# Substitutions in an antibody Fv modelled against YfcL

The target was the YfcL protein of Neptunomonas, possibly a single domain of it: MPKTNGDTLYNWLLQQELQGDDDRRFYSSYLLGHVSLALADTEELPEQFIERLNQGLNDAIPDDKLSEKDIEGIHALLAEGLK

The starting Fv, numbered sequentially along each chain, was: VH: EVQLVQSGPELKKPGASVKVSCKASGYTFTDDAMNWVRQAPGQGLEWMGWINTETGKPTYADDFKGRFVFSLDTSVSTAYLQISSLKAEDTAVYYCERVPRYPNWGQGTLVTVSS VL: DIQVTQSPSSLSASVGDRVTITCITSTDRPNSVNWYQQKPGKVPKLLISGVSRLQPGVPSRFSGSGSGTDFTLTISSLQPEDVATYYCLQPKKSADTFGQGTKVEIK

This is the structural model for those sequences.
């Protein structure tokens, strides 16, 4: 599935941000930041993109004052985009 | 439209107390946390801490453990900052900030502590 | 605790100049900063979260980069409306820390 490619996931999230309700727009915007960082960090080693993305999310989520609902929503949207 | 509307300016003497309110509208109050940030005249931003609006649990920066108390009234979507035993160095603008979704700032509440 | 140091403390630049503001953190955990803009007489505004994620409505001339303990806010072409003080903030569990600010002026 092209959704596991970092650029494909990025473009898919852009569509979710444009078309989504308030929660989906927030979750997609949150993920886009992390995807962008992971793409930049893995430009030379694209096969490491997913690992880098997950590392960035794991590092940031505890510190970003997210509710349990929002953490679940972010993870669900990411899982949807990686299918 | 999301708005955070803070209570008006306060002029206090040292030793008094003040309670600043921050009323939220335009979103589900318990969906997002509330930061409190201080800015003394001519100075930079200073994070004071935050309150979890789901649980009501406050977290304070080290310099704000003691005289500063965060609280909520979720029935009116309002966060509060109470400062007791006011000192001259508490003179500042106090901001509430909605985090992390579409961060919005209150307009600020000037608290002036003067003898 | 965490220290966050911005550089420079102030700068003057011409309209159209590229402006770079640096944020150095005392710890690389988290490996992330947010950037705020405060225009004179106005309330602060979040520009960038998560090192590089522009907030809605922020002009594309603003960008963020960096990792570890070194982070940068760049304005590719300074505009008159960009006169402000810029703050970086490192979020760390229960202890957010603002840098001291960088004042940007037009000369």
């Amino acid at each position: 599935m092209p959704k596991t490619n970092g650029d494909t996931l990025y473009n898919w999230l852009l569509q979710q941000e444009l078309q989504g309700d308030d929660d989906r727009r927030f979750y997609s915007s949150y993920l886009l930041g992390h995807v962008s960082l992971a793409l930049a960090d893995t430009e030379e080693l694209p096969e490491q993109f997913i690992e880098r993305l997950n590392q960035g999310l794991n590092d940031a989520i505890p510190d970003d004052k997210l509710s349990e609902k929002d953490i679940e929503g972010i993870h669900a949207l990411l899982a949807e985009g990686l299918k | 439209e999301v708005q955070l509307v803070q209570s008006g300016p306060e002029l206090k003497k040292p030793g008094a107390s003040v309670k600043v309110s921050c009323k939220a509208s335009g979103y589900t109050f318990t969906d997002d946390a509330m930061n409190w940030v201080r800015q003394a005249p001519g100075q930079g931003l200073e994070w004071m801490g935050w309150i979890n609006t789901e649980t009501g649990k406050p977290t304070y920066a080290d310099d704000f453990k003691g005289r500063f108390v965060f609280s909520l009234d979720t029935s009116v979507s309002t966060a509060y900052l109470q400062i007791s035993s006011l000192k001259a160095e508490d003179t500042a603008v106090y901001y509430c900030e909605r985090v992390p979704r579409y961060p919005n700032w209150g307009q600020g509440t000037l608290v002036t502590v003067s003898s | 605790d965490i220290q966050v140091t911005q550089s420079p403390s102030s700068l003057s630049a011409s309209v159209g100049d590229r402006v770079t503001i640096t944020c150095i953190t005392s710890t690389d955990r988290p490996n992330s900063v947010n950037w705020y803009q405060q225009k004179p007489g106005k309330v602060p505004k979040l520009l960038i979260s998560g090192v590089s994620r522009l907030q809605p409505g922020v002009p594309s001339r603003f960008s963020g980069s960096g990792s570890g303990t070194d982070f940068t806010l760049t304005i590719s072409s300074l505009q008159p409306e960009d006169v402000a003080t810029y703050y970086c903030l490192q979020p760390k569990k229960s202890a957010d820390t603002f840098g001291q600010g960088t004042k940007v002026e037009i000369k």

All structures and outcomes were computational predictions, untested by experiment.

## Heavy-chain p.Arg101Tyr

In the starting design, the first template, Arg101 of CDR-H3 formed salt bridges with target Asp23 and Asp70 and lay against Phe26. With tyrosine there, predicted binding worsened greatly. The candidate could not be placed reliably, perhaps because a neutral ring cannot compensate two carboxylates.

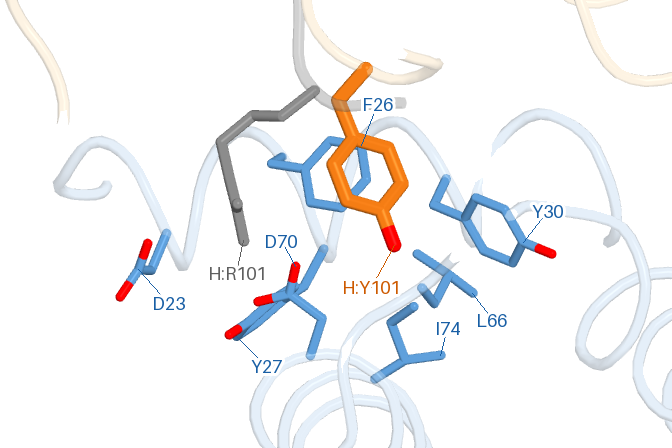
Heavy-chain p.Arg101Tyr overlaid on the template's pose near Asp23, Phe26 and Asp70, with the old side chain gray, the new orange and target residues blue. Here and below, any dashes link polar atoms that lie close in one sampled model; the text goes by what most predictions agree on, which may be fewer bonds.

## Heavy-chain p.Arg101Thr

Threonine replaced the same bridging arginine. The target was predicted to be engaged less well than by the template. The pose was again uncertain; threonine lacks both the charge and the reach.

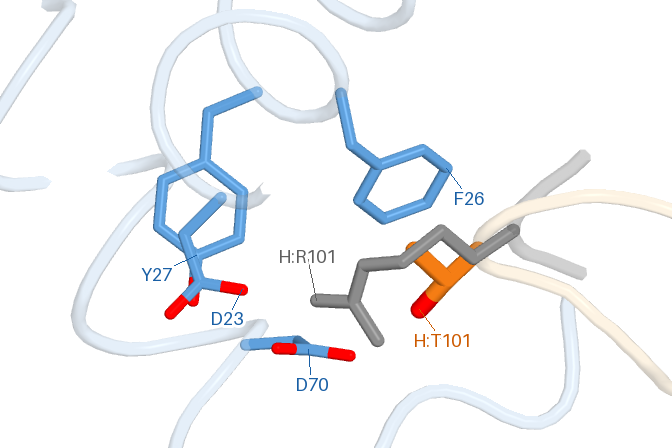
Heavy-chain p.Arg101Thr overlaid on the template's pose near target Asp23, Phe26 and Asp70.

## Heavy-chain p.Arg101Ser

Serine was next placed at this position. Modelled binding was severely impaired, with no dependable pose. The failure of large and small neutral residues alike suggested that the acidic site needed a positive charge, and arginine was retained.

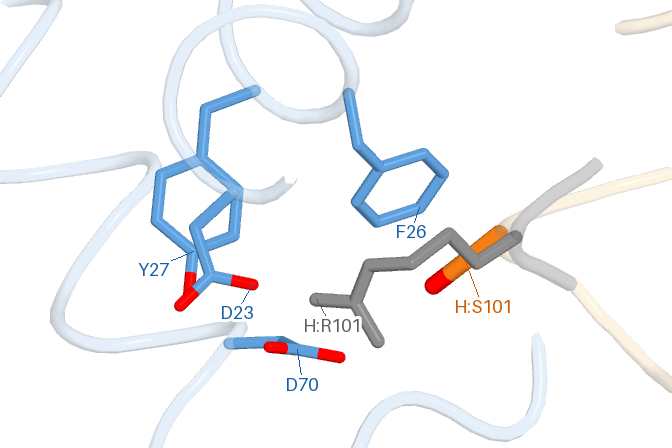
Heavy-chain p.Arg101Ser overlaid on the template's pose near target Asp23, Phe26 and Asp70.

## Light-chain p.Arg29Lys + p.Asn31Asp + p.Ser52Val

Arg29 formed a salt bridge with target Asp59, whereas Asn31 and Ser52 had no persistent contacts. Once substituted, the binder was expected to bind far better, and it became the template. Val52 rested on target Gly33 and Leu37, while Lys29 and Asp31 made no stable contact. Added nonpolar packing plausibly helped, although no substitution was isolated.

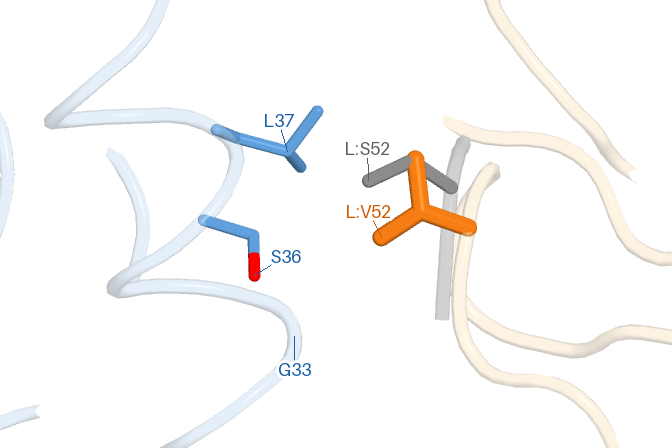
Light-chain p.Ser52Val beside target Gly33, Ser36 and Leu37.

## Heavy-chain p.Pro100Ile + light-chain p.Arg53Lys

Pro100 lay against target Lys65 and Leu66, and Arg53 against Tyr30 and Gly33. The prediction for this pair was a large loss, and the template stood. Ile100 instead met target Phe26 and Asp64; Lys53 paired with Glu17 and touched Ser29 and Gly33. The new salt bridge may not have offset the displaced packing or the loss of proline's rigidity.

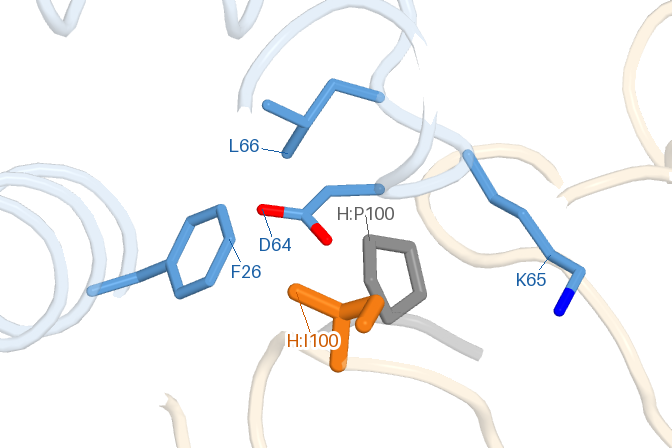
Heavy-chain p.Pro100Ile among target Phe26, Asp64, Lys65 and Leu66.

## Heavy-chain p.Trp50Arg + light-chain p.Val51Ile

Trp50 packed against target Lys65, and Val51 against Leu37. Predicted binding worsened sharply, and the pair was dropped. No reliable pose emerged. Arginine might repel the target lysine, but the isoleucine could also have contributed.

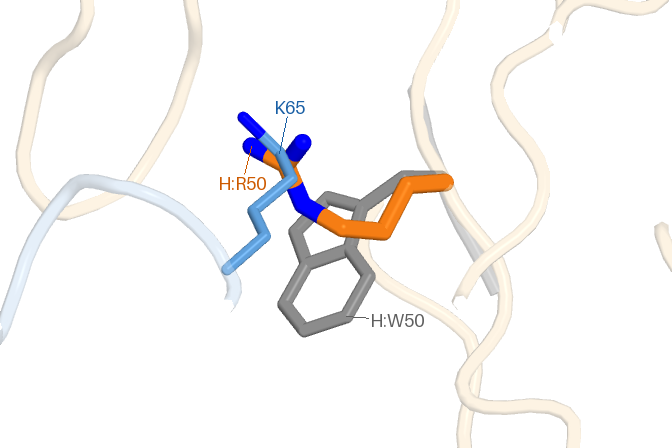
Heavy-chain p.Trp50Arg overlaid on the template's pose beside target Lys65.

## Heavy-chain p.Tyr102Gln + light-chain p.Val51Tyr + p.Arg53His

Tyr102 grazed target Phe26, Val51 met Leu37, and Arg53 covered Tyr30 and Gly33. The modelled engagement was far poorer than the template's, so none was kept. Gln102 had no lasting contact, Tyr51 still met target Leu37, and His53 shifted to Leu32. Light-chain Val52 lost its packing, possibly crowded out by its larger neighbour.

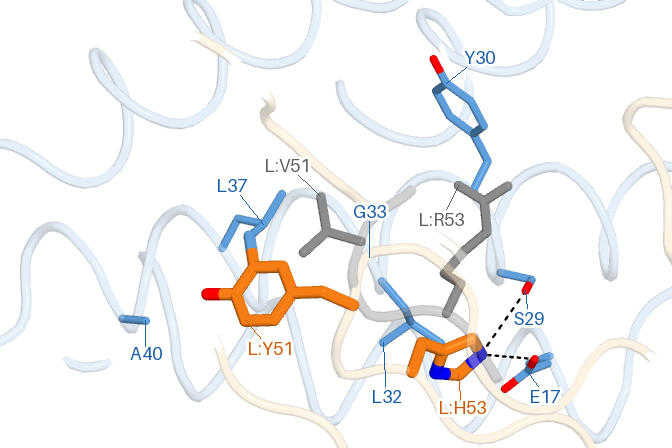
Light-chain p.Val51Tyr + p.Arg53His near target Tyr30, Leu32, Gly33 and Leu37.

## Heavy-chain p.Glu54Thr + light-chain p.Asp28Leu

Glu54 only brushed target Ser67 and Glu68, and Asp28 made no stable contact. Computed binding improved, and this candidate became the template. Neither new residue held a contact. Removing two negative charges may have eased repulsion from an acidic target.

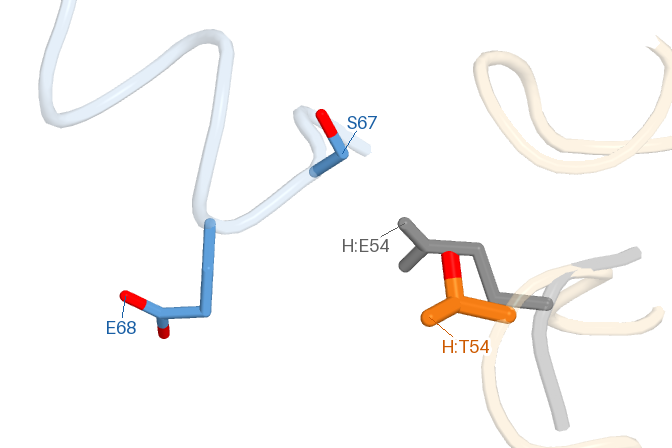
Heavy-chain p.Glu54Thr near target Ser67 and Glu68.

## Light-chain p.Val33Leu

Val33 of CDR-L1 had no persistent target contact. With leucine, the binder was expected to bind better, and the substitution was carried forward. Leu33 also stayed off the target, but light-chain Lys29 gained packing, a salt bridge and a backbone hydrogen bond with target Asp59, while heavy-chain Pro100 left Phe26. Leucine probably acted indirectly, by repositioning its loop.

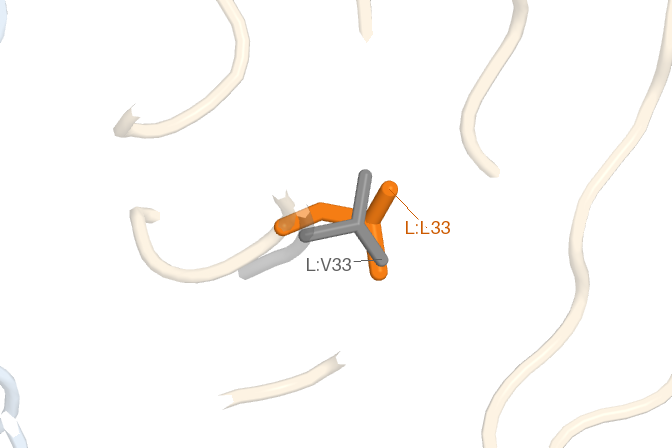
Light-chain p.Val33Leu, with no target residue near enough to be drawn.

## Heavy-chain p.Tyr102Trp + light-chain p.Val51Leu + p.Val52Thr

Tyr102 skimmed target Asp22, Arg25 and Phe26; both valines met Leu37, and Val52 also Gly33. A large loss was predicted, and the template was unchanged. Trp102 remained marginal and Leu51 kept its contact, but Thr52 only grazed the valine's partners. A hydroxyl may suit this nonpolar patch poorly, though the three effects were inseparable.

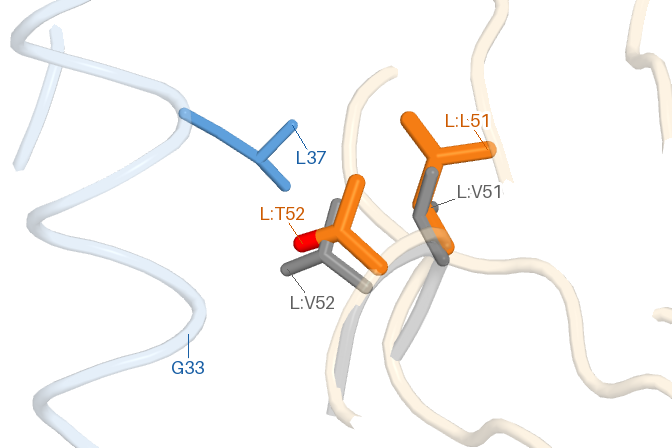
Light-chain p.Val51Leu + p.Val52Thr beside target Gly33 and Leu37.

## Light-chain p.Pro91Val

Pro91 of CDR-L3 lightly touched target Asp63 and Asp64. Predicted binding worsened, and proline was kept. Val91 was similarly peripheral, but light-chain Lys29 lost its salt bridge to target Asp59, and light-chain Asp31 its hydrogen bond to His34. Proline may have supported the neighbouring CDR-L1.

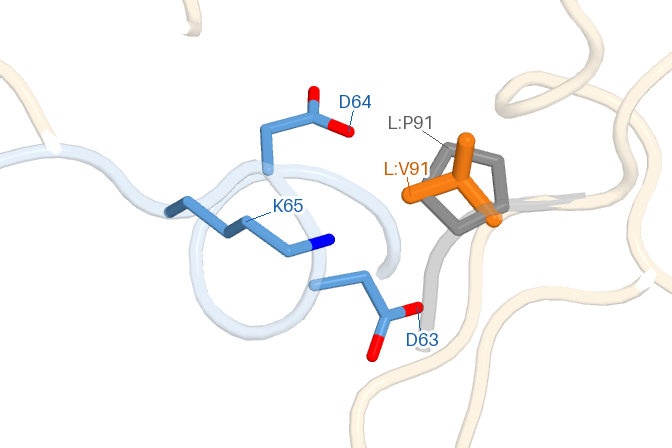
Light-chain p.Pro91Val near target Asp63, Asp64 and Lys65.

## Heavy-chain p.Tyr102Val + light-chain p.Lys29Arg

Tyr102 bordered target Asp22, Arg25 and Phe26, while Lys29 packed and formed salt bridges with Asp59 and Asp63. Engagement was computed to be much weaker than the template's, and the pair was discarded. Val102 made no stable contact. Arg29 kept the target Asp63 bridge and a hydrogen bond to the Asp59 backbone, but lost the packing and second bridge. Lysine perhaps fitted better, although either substitution could have been responsible.

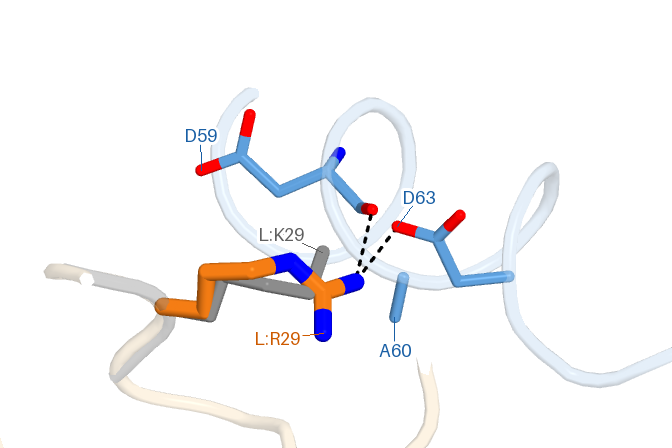
Light-chain p.Lys29Arg beside target Asp59, Ala60 and Asp63.

## Light-chain p.Val52Tyr

Val52 sat on target Gly33 and Leu37. The tyrosine variant was strongly impaired in the model and was not adopted. Tyr52 met target Ser36 and Leu37, while light-chain Lys29 lost its Asp59 salt bridge and light-chain Arg53 left Tyr30. The ring was probably too large for the close approach that a helical glycine allows.

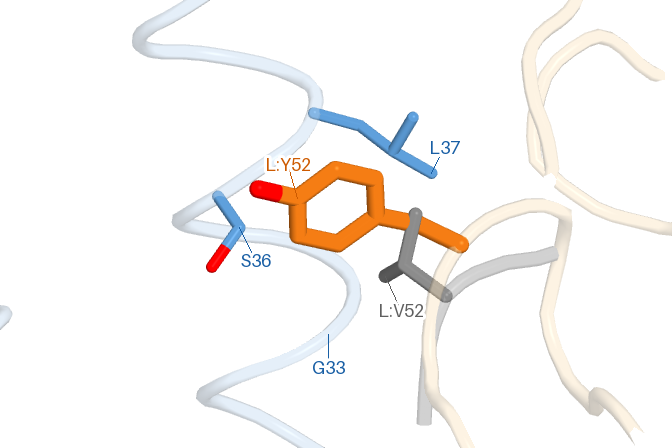
Light-chain p.Val52Tyr beside target Gly33, Ser36 and Leu37.

## Light-chain p.Asp31Leu

In the current template, Asp31 hydrogen-bonded to target His34, formed a salt bridge with Arg52, and packed against His34, Leu37 and Gly56. With leucine, binding was expected to be far worse, so aspartate stayed. Leu31 held no contact despite its similar size, suggesting that the carboxylate secured this position.

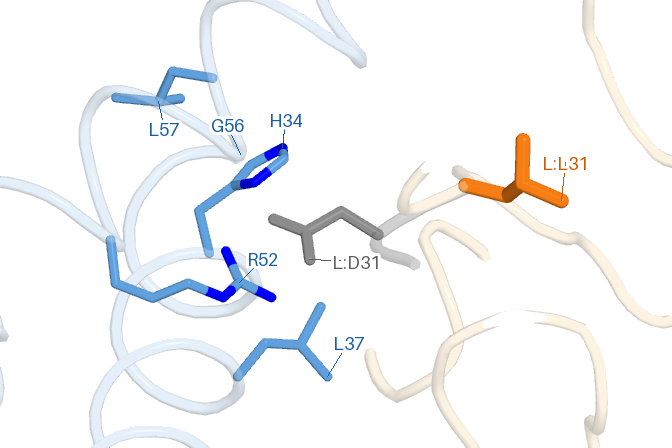
Light-chain p.Asp31Leu near target His34, Leu37, Arg52 and Gly56.

## Heavy-chain p.Asn35Asp + light-chain p.Val51Pro + p.Arg53Glu

Asn35 grazed target Lys65, Val51 met Leu37, and Arg53 lay on Tyr30 and Gly33. The prediction was a large loss, and the template remained. Asp35 formed no salt bridge, and Pro51 touched target Gly33, His34 and Leu37. Glu53 moved to target Ser29 and approached Glu17, where repulsion may have contributed.

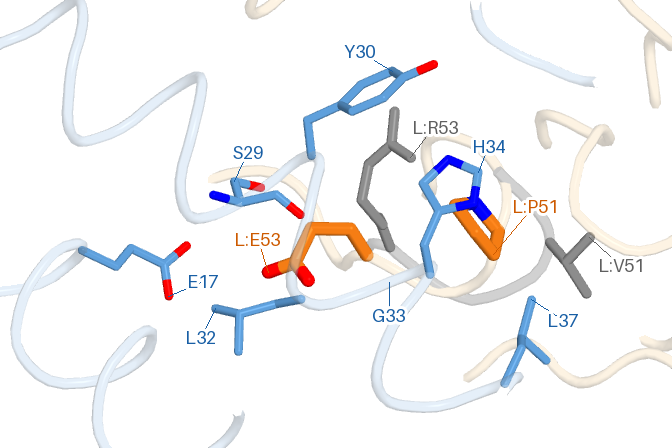
Light-chain p.Val51Pro + p.Arg53Glu near target Glu17, Ser29, Gly33 and Leu37.

## Light-chain p.Val51Trp

Tryptophan alone replaced the valine against target Leu37. Predicted binding worsened markedly, and valine was retained. Trp51 still met that leucine, but light-chain Lys29 lost its packing and backbone hydrogen bond with target Asp59. The bulky ring probably shifted the binder without gaining a partner.

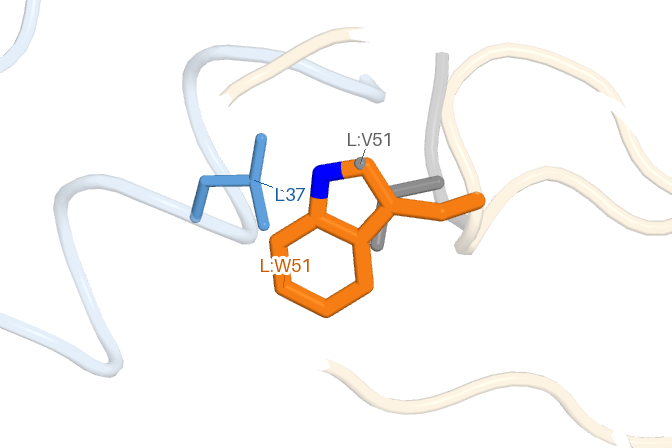
Light-chain p.Val51Trp beside target Leu37.

## Light-chain p.Asp31Phe + p.Ser32Arg

Asp31 had polar bonds to target His34 and Arg52, while Ser32 brushed Asp59 and Ala60. The target was predicted to be engaged far less well than by the template, and the pair was rejected. Arg32 touched target Ala60 and bridged to Asp64, but Phe31 made no stable contact and light-chain Lys29 lost its packing. As with leucine, losing the carboxylate was a likely cause.

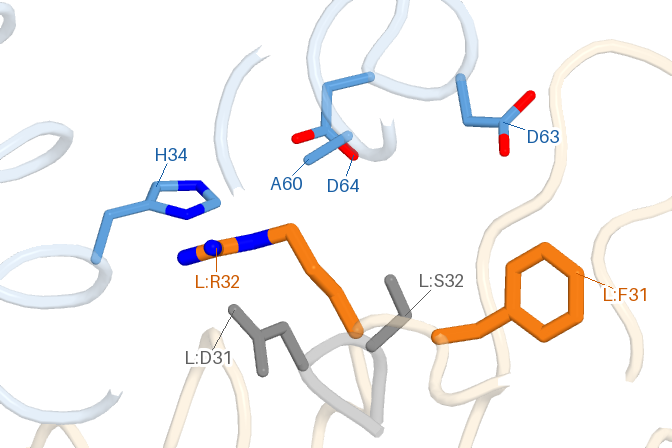
Light-chain p.Asp31Phe + p.Ser32Arg, with the template overlaid on the new pose, near target His34, Ala60, Asp63 and Asp64.

## The resulting design and the target's preferences

The best design combined heavy-chain p.Glu54Thr with light-chain p.Asp28Leu + p.Arg29Lys + p.Asn31Asp + p.Val33Leu + p.Ser52Val. Its interface was modelled confidently, and its predicted binding far exceeded that of the starting Fv.

Its sequence was: VH: EVQLVQSGPELKKPGASVKVSCKASGYTFTDDAMNWVRQAPGQGLEWMGWINTTTGKPTYADDFKGRFVFSLDTSVSTAYLQISSLKAEDTAVYYCERVPRYPNWGQGTLVTVSS VL: DIQVTQSPSSLSASVGDRVTITCITSTLKPDSLNWYQQKPGKVPKLLISGVVRLQPGVPSRFSGSGSGTDFTLTISSLQPEDVATYYCLQPKKSADTFGQGTKVEIK

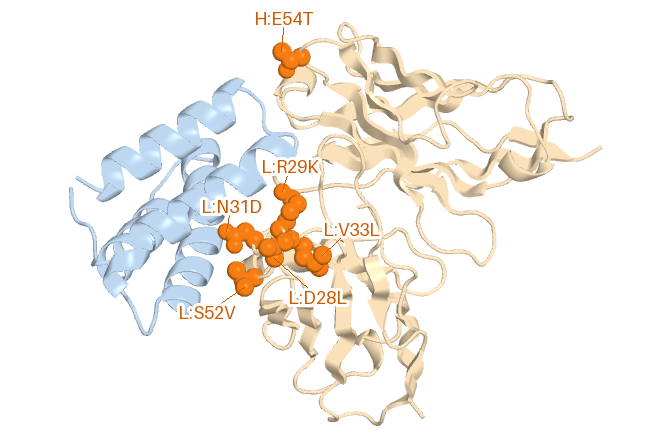
The complete complex, with the target pale blue, the binder pale orange and the substituted side chains as orange spheres.

The predictions favored complementary charges: heavy-chain Arg101 against target Asp23 and Asp70, light-chain Lys29 against Asp59 and Asp63, and light-chain Asp31 against His34 and Arg52. On the target's Gly33 and Leu37 patch they favored compact nonpolar side chains, with valines at light-chain 51 and 52 and Arg53 alongside on Tyr30. Target Lys65 was held by heavy-chain Trp50, Val99 and Pro100 and by light-chain Asp96, although none of these was tested alone.

Away from the main contacts, the predictions favored light-chain Leu33 and Pro91, probably as loop supports, and the joint removal of two peripheral acids. They disfavored neutral residues at heavy-chain 101, hydrophobic residues at light-chain 31, and aromatic bulk at light-chain 51 or 52.